A binder for this site on a BrnT family toxin had to reconcile two kinds of chemistry: hydrophobic side chains that favor burial, and neighboring charges that are costly to take out of water without a partner. Our binder was an antibody Fv, with its heavy chain (HC) and light chain (LC) each numbered sequentially. Every effect on binding described here came from predicted structures, and neither the structures nor the outcomes were measured in a laboratory.

The target was: MTFEWDGEKARANWAKHGVSFDLAEKFEFATALEYEDRDAIGEVRFVAVGLIGDRVYTMAYTERGEAVRVISLRYATRQEIRRYVENL

The starting design was: VH: QVQLVQSGAEVKKPGASVKVSCKASGYNFLKYTINWVRQATGQGLEWMGWMIPVPGNTGYAQKFQGRVTMTRNTSISTAYMELSSLRSEDTAVYYCARSPLGGLVGDDGAFDVWGQGTTVTVSS VL: QSVLTQPPSVSAAPGQKVTISCSGSSSILGSNNVYWYQQLPGTAPKLLIYSNSNRPSGIPDRFSGSKSGTSATLGITGLQTGDEADYYCGTRVFNGTPISVFGGGTKLTVL

Each variant was compared with the parent, meaning the best design up to that point.

## HC Gly102→Leu

We begin in CDR-H3, where HC Gly102 grazed target Asp54, Arg55, Val56 and Ile81. The modeled complex suggested that leucine loosened binding, so the parent stayed. The variant could not be placed reliably, but a glycine so near the target may have left little room for a side chain.

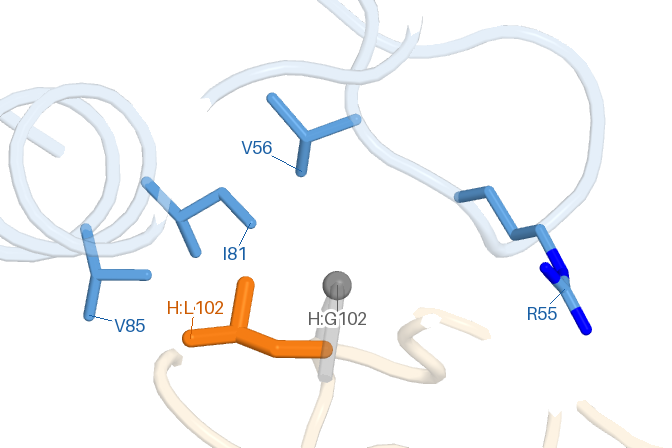
HC Gly102→Leu is shown with the old residue in gray, the new one in orange, and target Arg55, Val56, Ile81 and Val85 in blue. These views use one predicted model apiece and draw its polar contacts as dashes; the text follows the consensus of the predictions, so the two can differ.

## LC Arg92→Asn

In CDR-L3, LC Arg92 formed a salt bridge with target Asp54. With asparagine, predicted association was disfavored relative to the parent. No dependable pose emerged, probably because a short, neutral amide could not replace that charge pair.

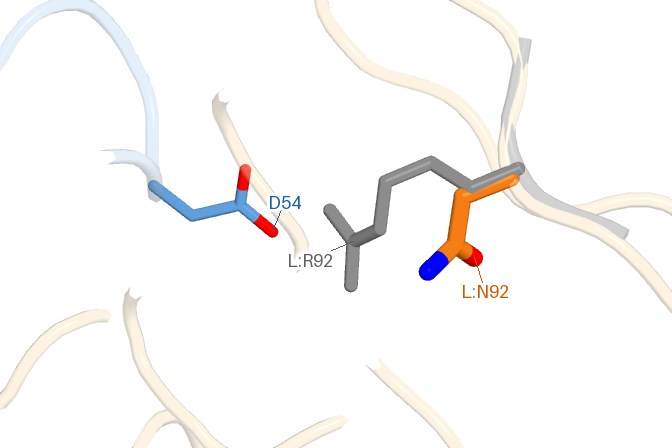
LC Arg92→Asn is overlaid on the parent's pose beside target Asp54.

## HC Lys31→Arg with HC Gly102→Ala

HC Lys31, in CDR-H1, rested against target Val85, while HC Gly102 skimmed the surface around target Arg55. The variant's computed grip loosened, and its placement was uncertain. Crowding at HC position 102 would fit the leucine result, but the two mutations could not be judged separately.

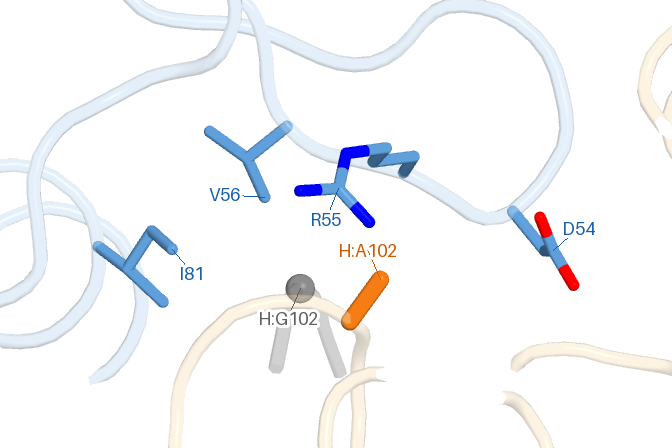
HC Gly102→Ala appears with target Asp54, Arg55, Val56 and Ile81.

## HC Leu104→Phe

HC Leu104, in CDR-H3, only brushed target Arg78. The phenylalanine variant was predicted to associate about as readily as the parent and was not kept. Its ring did lie against that arginine, so a fuller contact was apparently not enough.

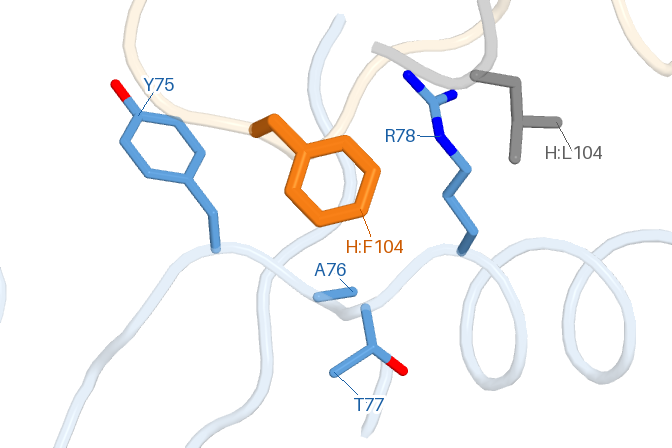
HC Leu104→Phe is shown near target Tyr75, Ala76, Thr77 and Arg78, with the parent overlaid on the new pose.

## HC Gly103→Asn

Next door, HC Gly103 had no lasting contact with the target. The asparagine variant showed reduced predicted binding and no well-defined pose. Contacts did not explain this, although the loop may have needed a backbone conformation that favors glycine.

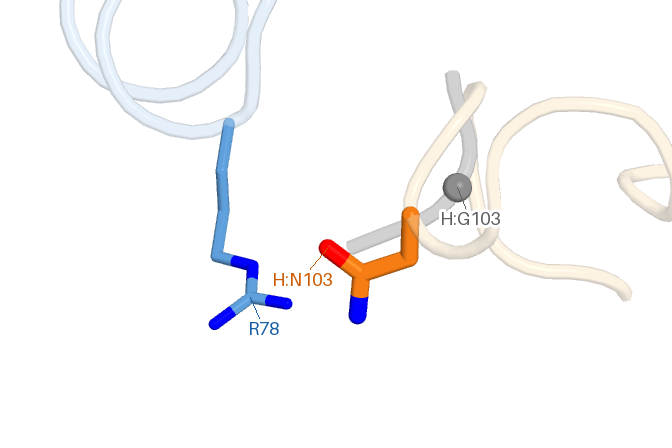
HC Gly103→Asn appears with target Arg78.

## HC Trp50→Tyr with HC Ile52→Glu

In CDR-H2, HC Trp50 covered target Gly53 and Asp54, and HC Ile52 touched target Leu51 and Asp54. Modeling suggested that the pair weakened binding, and it gave no trustworthy arrangement. The smaller ring, a new negative charge near target Asp54, or both could have been responsible.

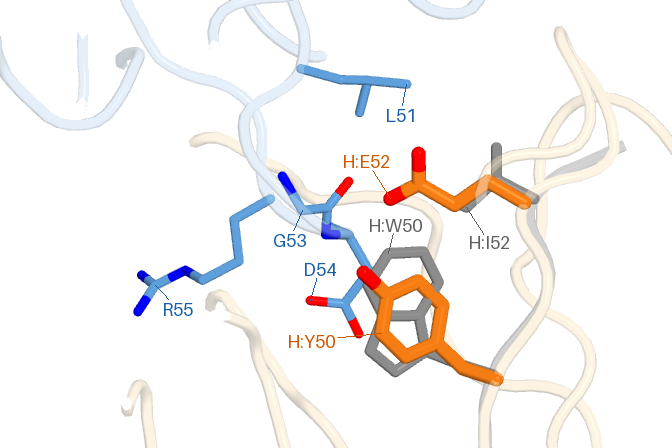
HC Trp50→Tyr and Ile52→Glu are overlaid on the parent's pose near target Leu51, Gly53, Asp54 and Arg55.

## HC Leu101→Tyr with LC Gly96→Asp

HC Leu101 in CDR-H3 leaned on target Val85, and LC Gly96 in CDR-L3 just reached target Lys26. Predicted association was on par with the parent, which was retained. The tyrosine spread across target Leu51, Val56, Tyr84, Val85 and Leu88, while the aspartate found no steady partner. The mutations may each have been neutral, or may have offset one another.

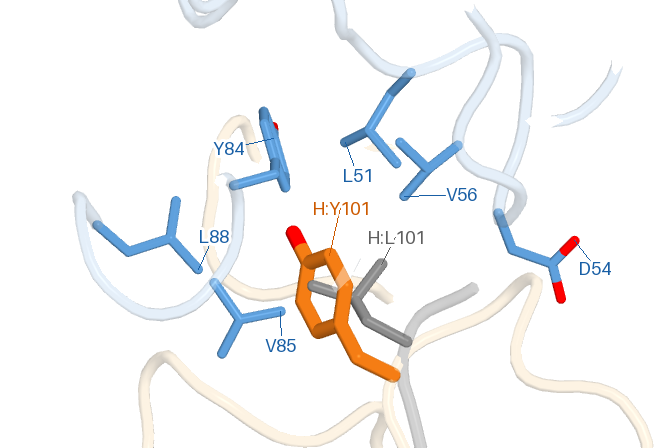
HC Leu101→Tyr appears among target Leu51, Val56, Tyr84, Val85 and Leu88.

## LC Phe94→Tyr

LC Phe94, in CDR-L3, made no consistent target contact in this parent. With tyrosine, the modeled grip neither tightened nor loosened, and phenylalanine stayed. The new ring met target Arg55, apparently to little net benefit.

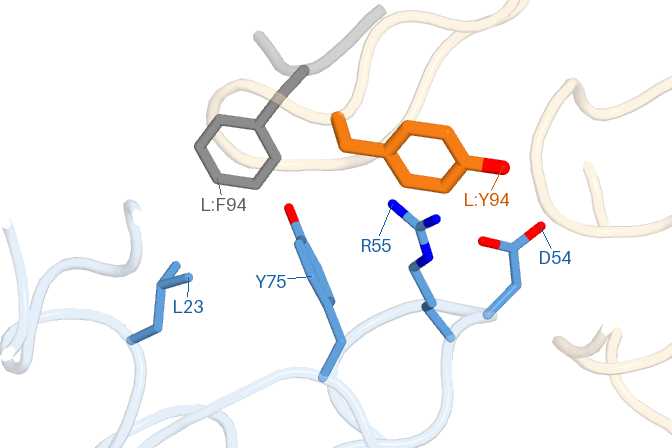
LC Phe94→Tyr is shown with target Leu23, Asp54, Arg55 and Tyr75.

## HC Ile52→Tyr

Here HC Ile52, which lay against target Leu51 and Asp54, was changed alone. The variant was predicted to associate less readily than the parent. Its pose was unresolved, plausibly because an aromatic ring was too large for the space.

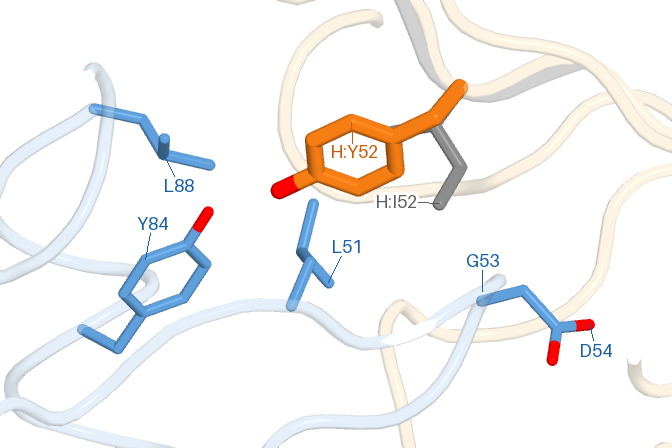
HC Ile52→Tyr is overlaid on the parent's pose near target Leu51, Gly53 and Asp54.

## HC Asn57→Trp

HC Asn57, in CDR-H2, hydrogen-bonded to target Glu28. The tryptophan variant showed poorer computed binding and no convincing placement. Exchanging a compact amide for a bulky ring probably disrupted that polar pairing.

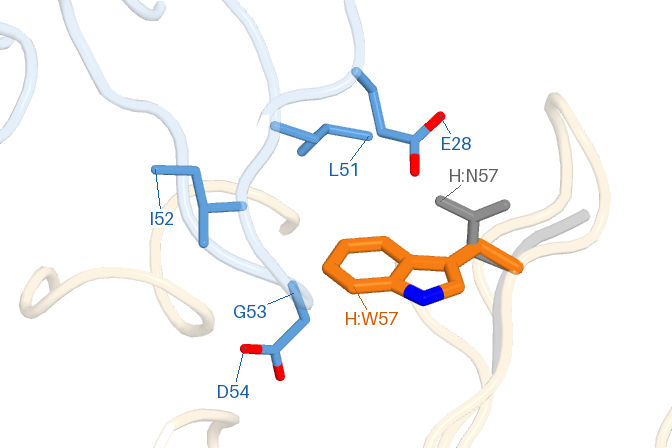
HC Asn57→Trp is overlaid on the parent's pose near target Glu28, Leu51 and Ile52.

## HC Leu101→Trp

We return to HC Leu101 and its contact with target Val85. The prediction suggested that tryptophan loosened binding, and it left the pose in doubt. Since tyrosine had been tolerated in a paired change, the trouble may have been the size or shape of the double ring.

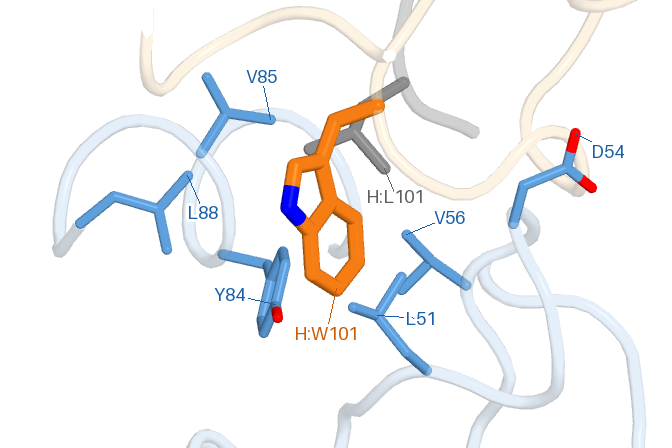
HC Leu101→Trp is overlaid on the parent's pose among target Leu51, Val56, Tyr84, Val85 and Leu88.

## HC Leu30→Met

HC Leu30, in CDR-H1, made glancing contact with target Leu88. With methionine, predicted association was less favorable, and the starting design remained the parent. No clear pose emerged, and so faint an original contact offered little explanation.

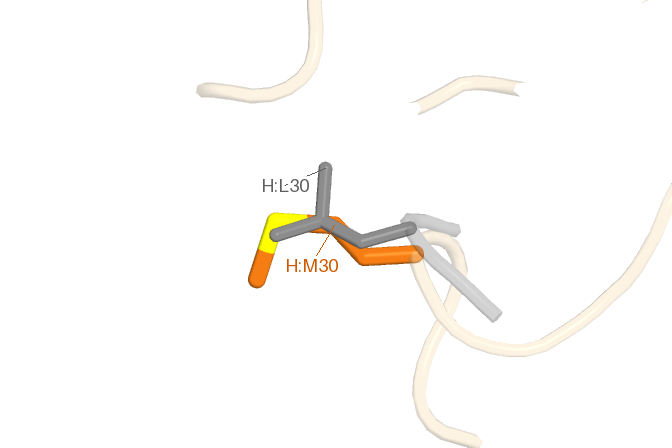
HC Leu30→Met is shown with no target residue close enough to draw.

## HC Lys31→Glu

This mutation reversed the charge of HC Lys31, which rested on target Val85. The predicted grip tightened greatly, and the variant became the parent. Glutamate touched target Ile81 and formed a salt bridge with target Arg82. The pose also shifted, bringing HC Leu30, Thr33 and Pro55 against target Val85, Asp54 and Leu51, respectively. An acid likely suited this arginine-bearing helix better than a base did, consistent with the earlier loss in the pair containing HC Lys31→Arg.

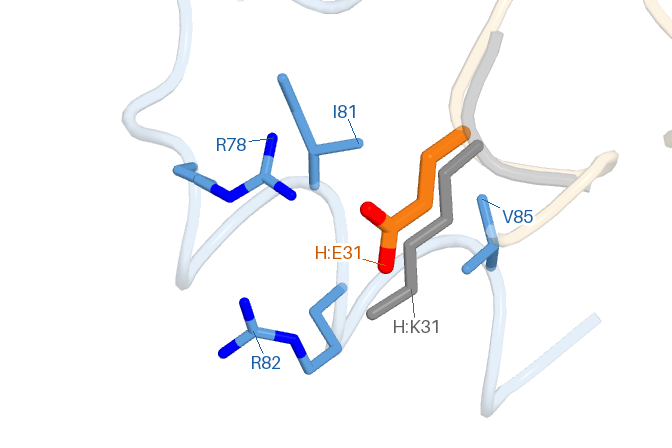
HC Lys31→Glu is shown with target Arg78, Ile81, Arg82 and Val85, with the earlier binder overlaid on the new pose.

## HC Ile52→Val

In the new parent, HC Ile52 still touched target Leu51 and Asp54. The valine variant was predicted to associate more readily and was carried forward. Valine kept both contacts, and LC Phe94 gained one with target Lys26. A slightly smaller hydrophobic group may have let the Fv seat better, which fit the losses with tyrosine and the glutamate-containing pair.

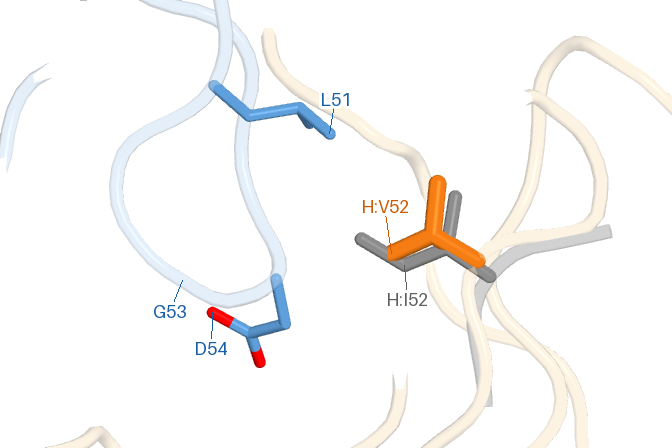
HC Ile52→Val appears with target Leu51, Gly53 and Asp54.

## HC Asp107→Trp with LC Phe94→Leu

HC Asp107, in CDR-H3, made a backbone hydrogen bond to target Arg55 and touched target Tyr75. LC Phe94 now nestled against target Leu23, Lys26 and Ile52. The variant showed essentially unchanged predicted binding and was set aside. Tryptophan merely grazed target Arg55, and leucine kept only target Leu23. The contacts did not explain why these losses were tolerated.

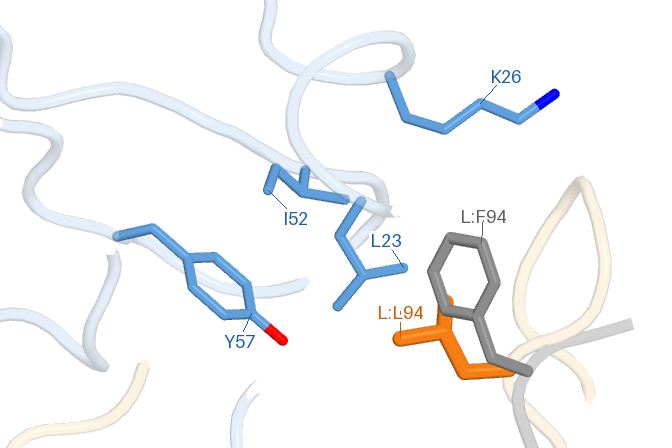
LC Phe94→Leu is shown with target Leu23, Lys26, Ile52 and Tyr57.

## HC Trp50→His

HC Trp50 lay across target Gly53 and Asp54. The modeled complex suggested that histidine loosened binding severely, so tryptophan stayed. Histidine reached only target Asp54, and HC Thr33 lost its contact with that residue. Glycine leaves its backbone exposed, and covering this target loop probably required a broad ring.

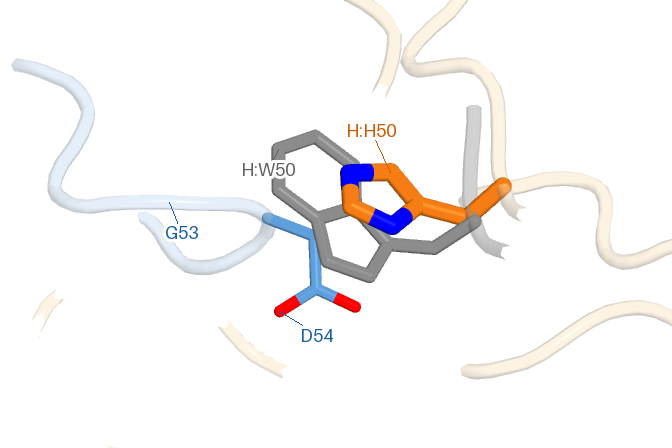
HC Trp50→His appears beside target Gly53 and Asp54.

## HC Pro55→Thr with HC Leu104→Glu

HC Pro55, in CDR-H2, touched target Thr31 and Leu51, while HC Leu104 had no stable contact in this parent. Predicted association was favored over the parent, and both mutations were kept. Threonine retained only target Leu51, and glutamate had no steady partner. HC Val54 gained contact with target Val85, while HC Pro100 lost a backbone hydrogen bond to target Arg55. Removing proline may have relaxed the loop, or glutamate may have attracted target arginines from a distance, but neither mutation was tried alone.

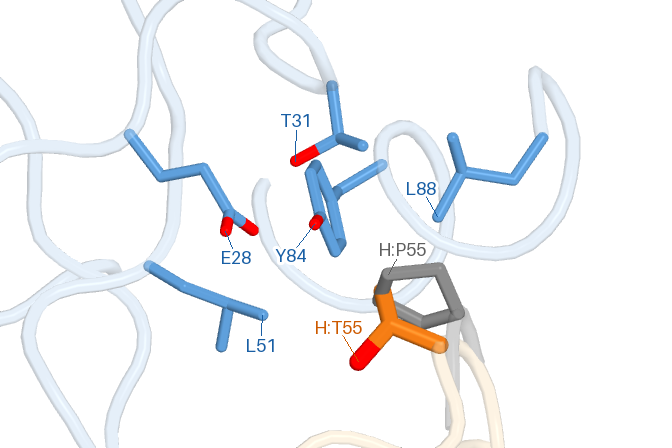
HC Pro55→Thr is shown with target Glu28, Thr31, Leu51, Tyr84 and Leu88.

## HC Trp50→Lys

Here a flexible, positive side chain replaced the HC ring over target Gly53 and Asp54. The computed grip loosened sharply, and the parent stood. Lysine made no persistent contact. HC Val52 and Val54 lost target Leu51 and Val85, respectively, and HC Gly106 lost its backbone hydrogen bond to target Arg55. A new salt bridge from HC Asp108 to that arginine did not compensate. As with histidine, the tryptophan seemed to have supported contacts beyond its own.

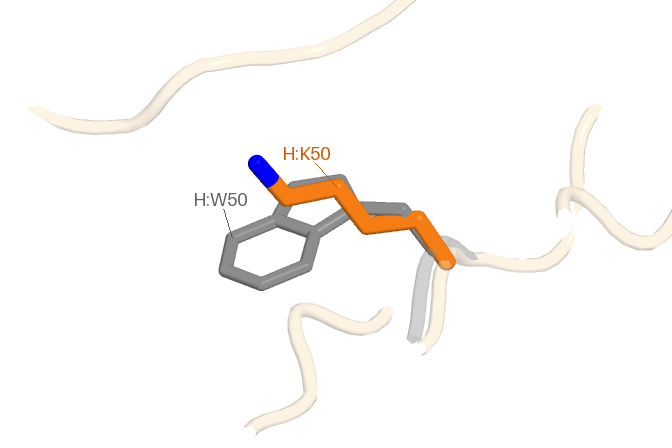
HC Trp50→Lys is shown with the parent overlaid on the new pose and no target residue close enough to draw.

## What the predictions favored

The best design carried HC Lys31→Glu, Ile52→Val, Pro55→Thr and Leu104→Glu. It had a confidently modeled interface and was predicted to bind far better than the start.

Its sequence was: VH: QVQLVQSGAEVKKPGASVKVSCKASGYNFLEYTINWVRQATGQGLEWMGWMVPVTGNTGYAQKFQGRVTMTRNTSISTAYMELSSLRSEDTAVYYCARSPLGGEVGDDGAFDVWGQGTTVTVSS VL: QSVLTQPPSVSAAPGQKVTISCSGSSSILGSNNVYWYQQLPGTAPKLLIYSNSNRPSGIPDRFSGSKSGTSATLGITGLQTGDEADYYCGTRVFNGTPISVFGGGTKLTVL

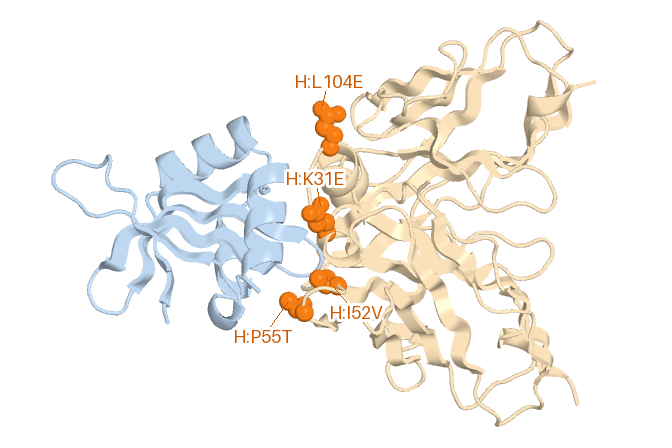
The whole complex is shown with the target in pale blue, the binder in pale orange, and side chains that differ from the start as orange spheres.

So what did this target want? At its Gly53–Asp54 loop, the predictions favored a broad tryptophan at HC 50 and a salt-bridging arginine at LC 92. Target Leu51 suited a small hydrophobic residue at HC 52, and target Glu28 a compact hydrogen-bond donor at HC 57. Along the target helix they favored glutamate at HC 31, although its bridge to target Arg82 was absent from the final model, where it touched target Ile81 and Val85. Hydrophobic HC Leu30, Val54 and Leu101 also lined that helix, while CDR-H3 held target Arg55 through backbone hydrogen bonds and a salt bridge from HC Asp107. HC Thr55 and Glu104 were supported only as a pair.

The predictions argued against replacing HC Gly102 or Gly103, putting methionine at HC 30, or introducing tyrosine at HC 52 or tryptophan at HC 57 or 101. Above all, they argued against giving up HC Trp50.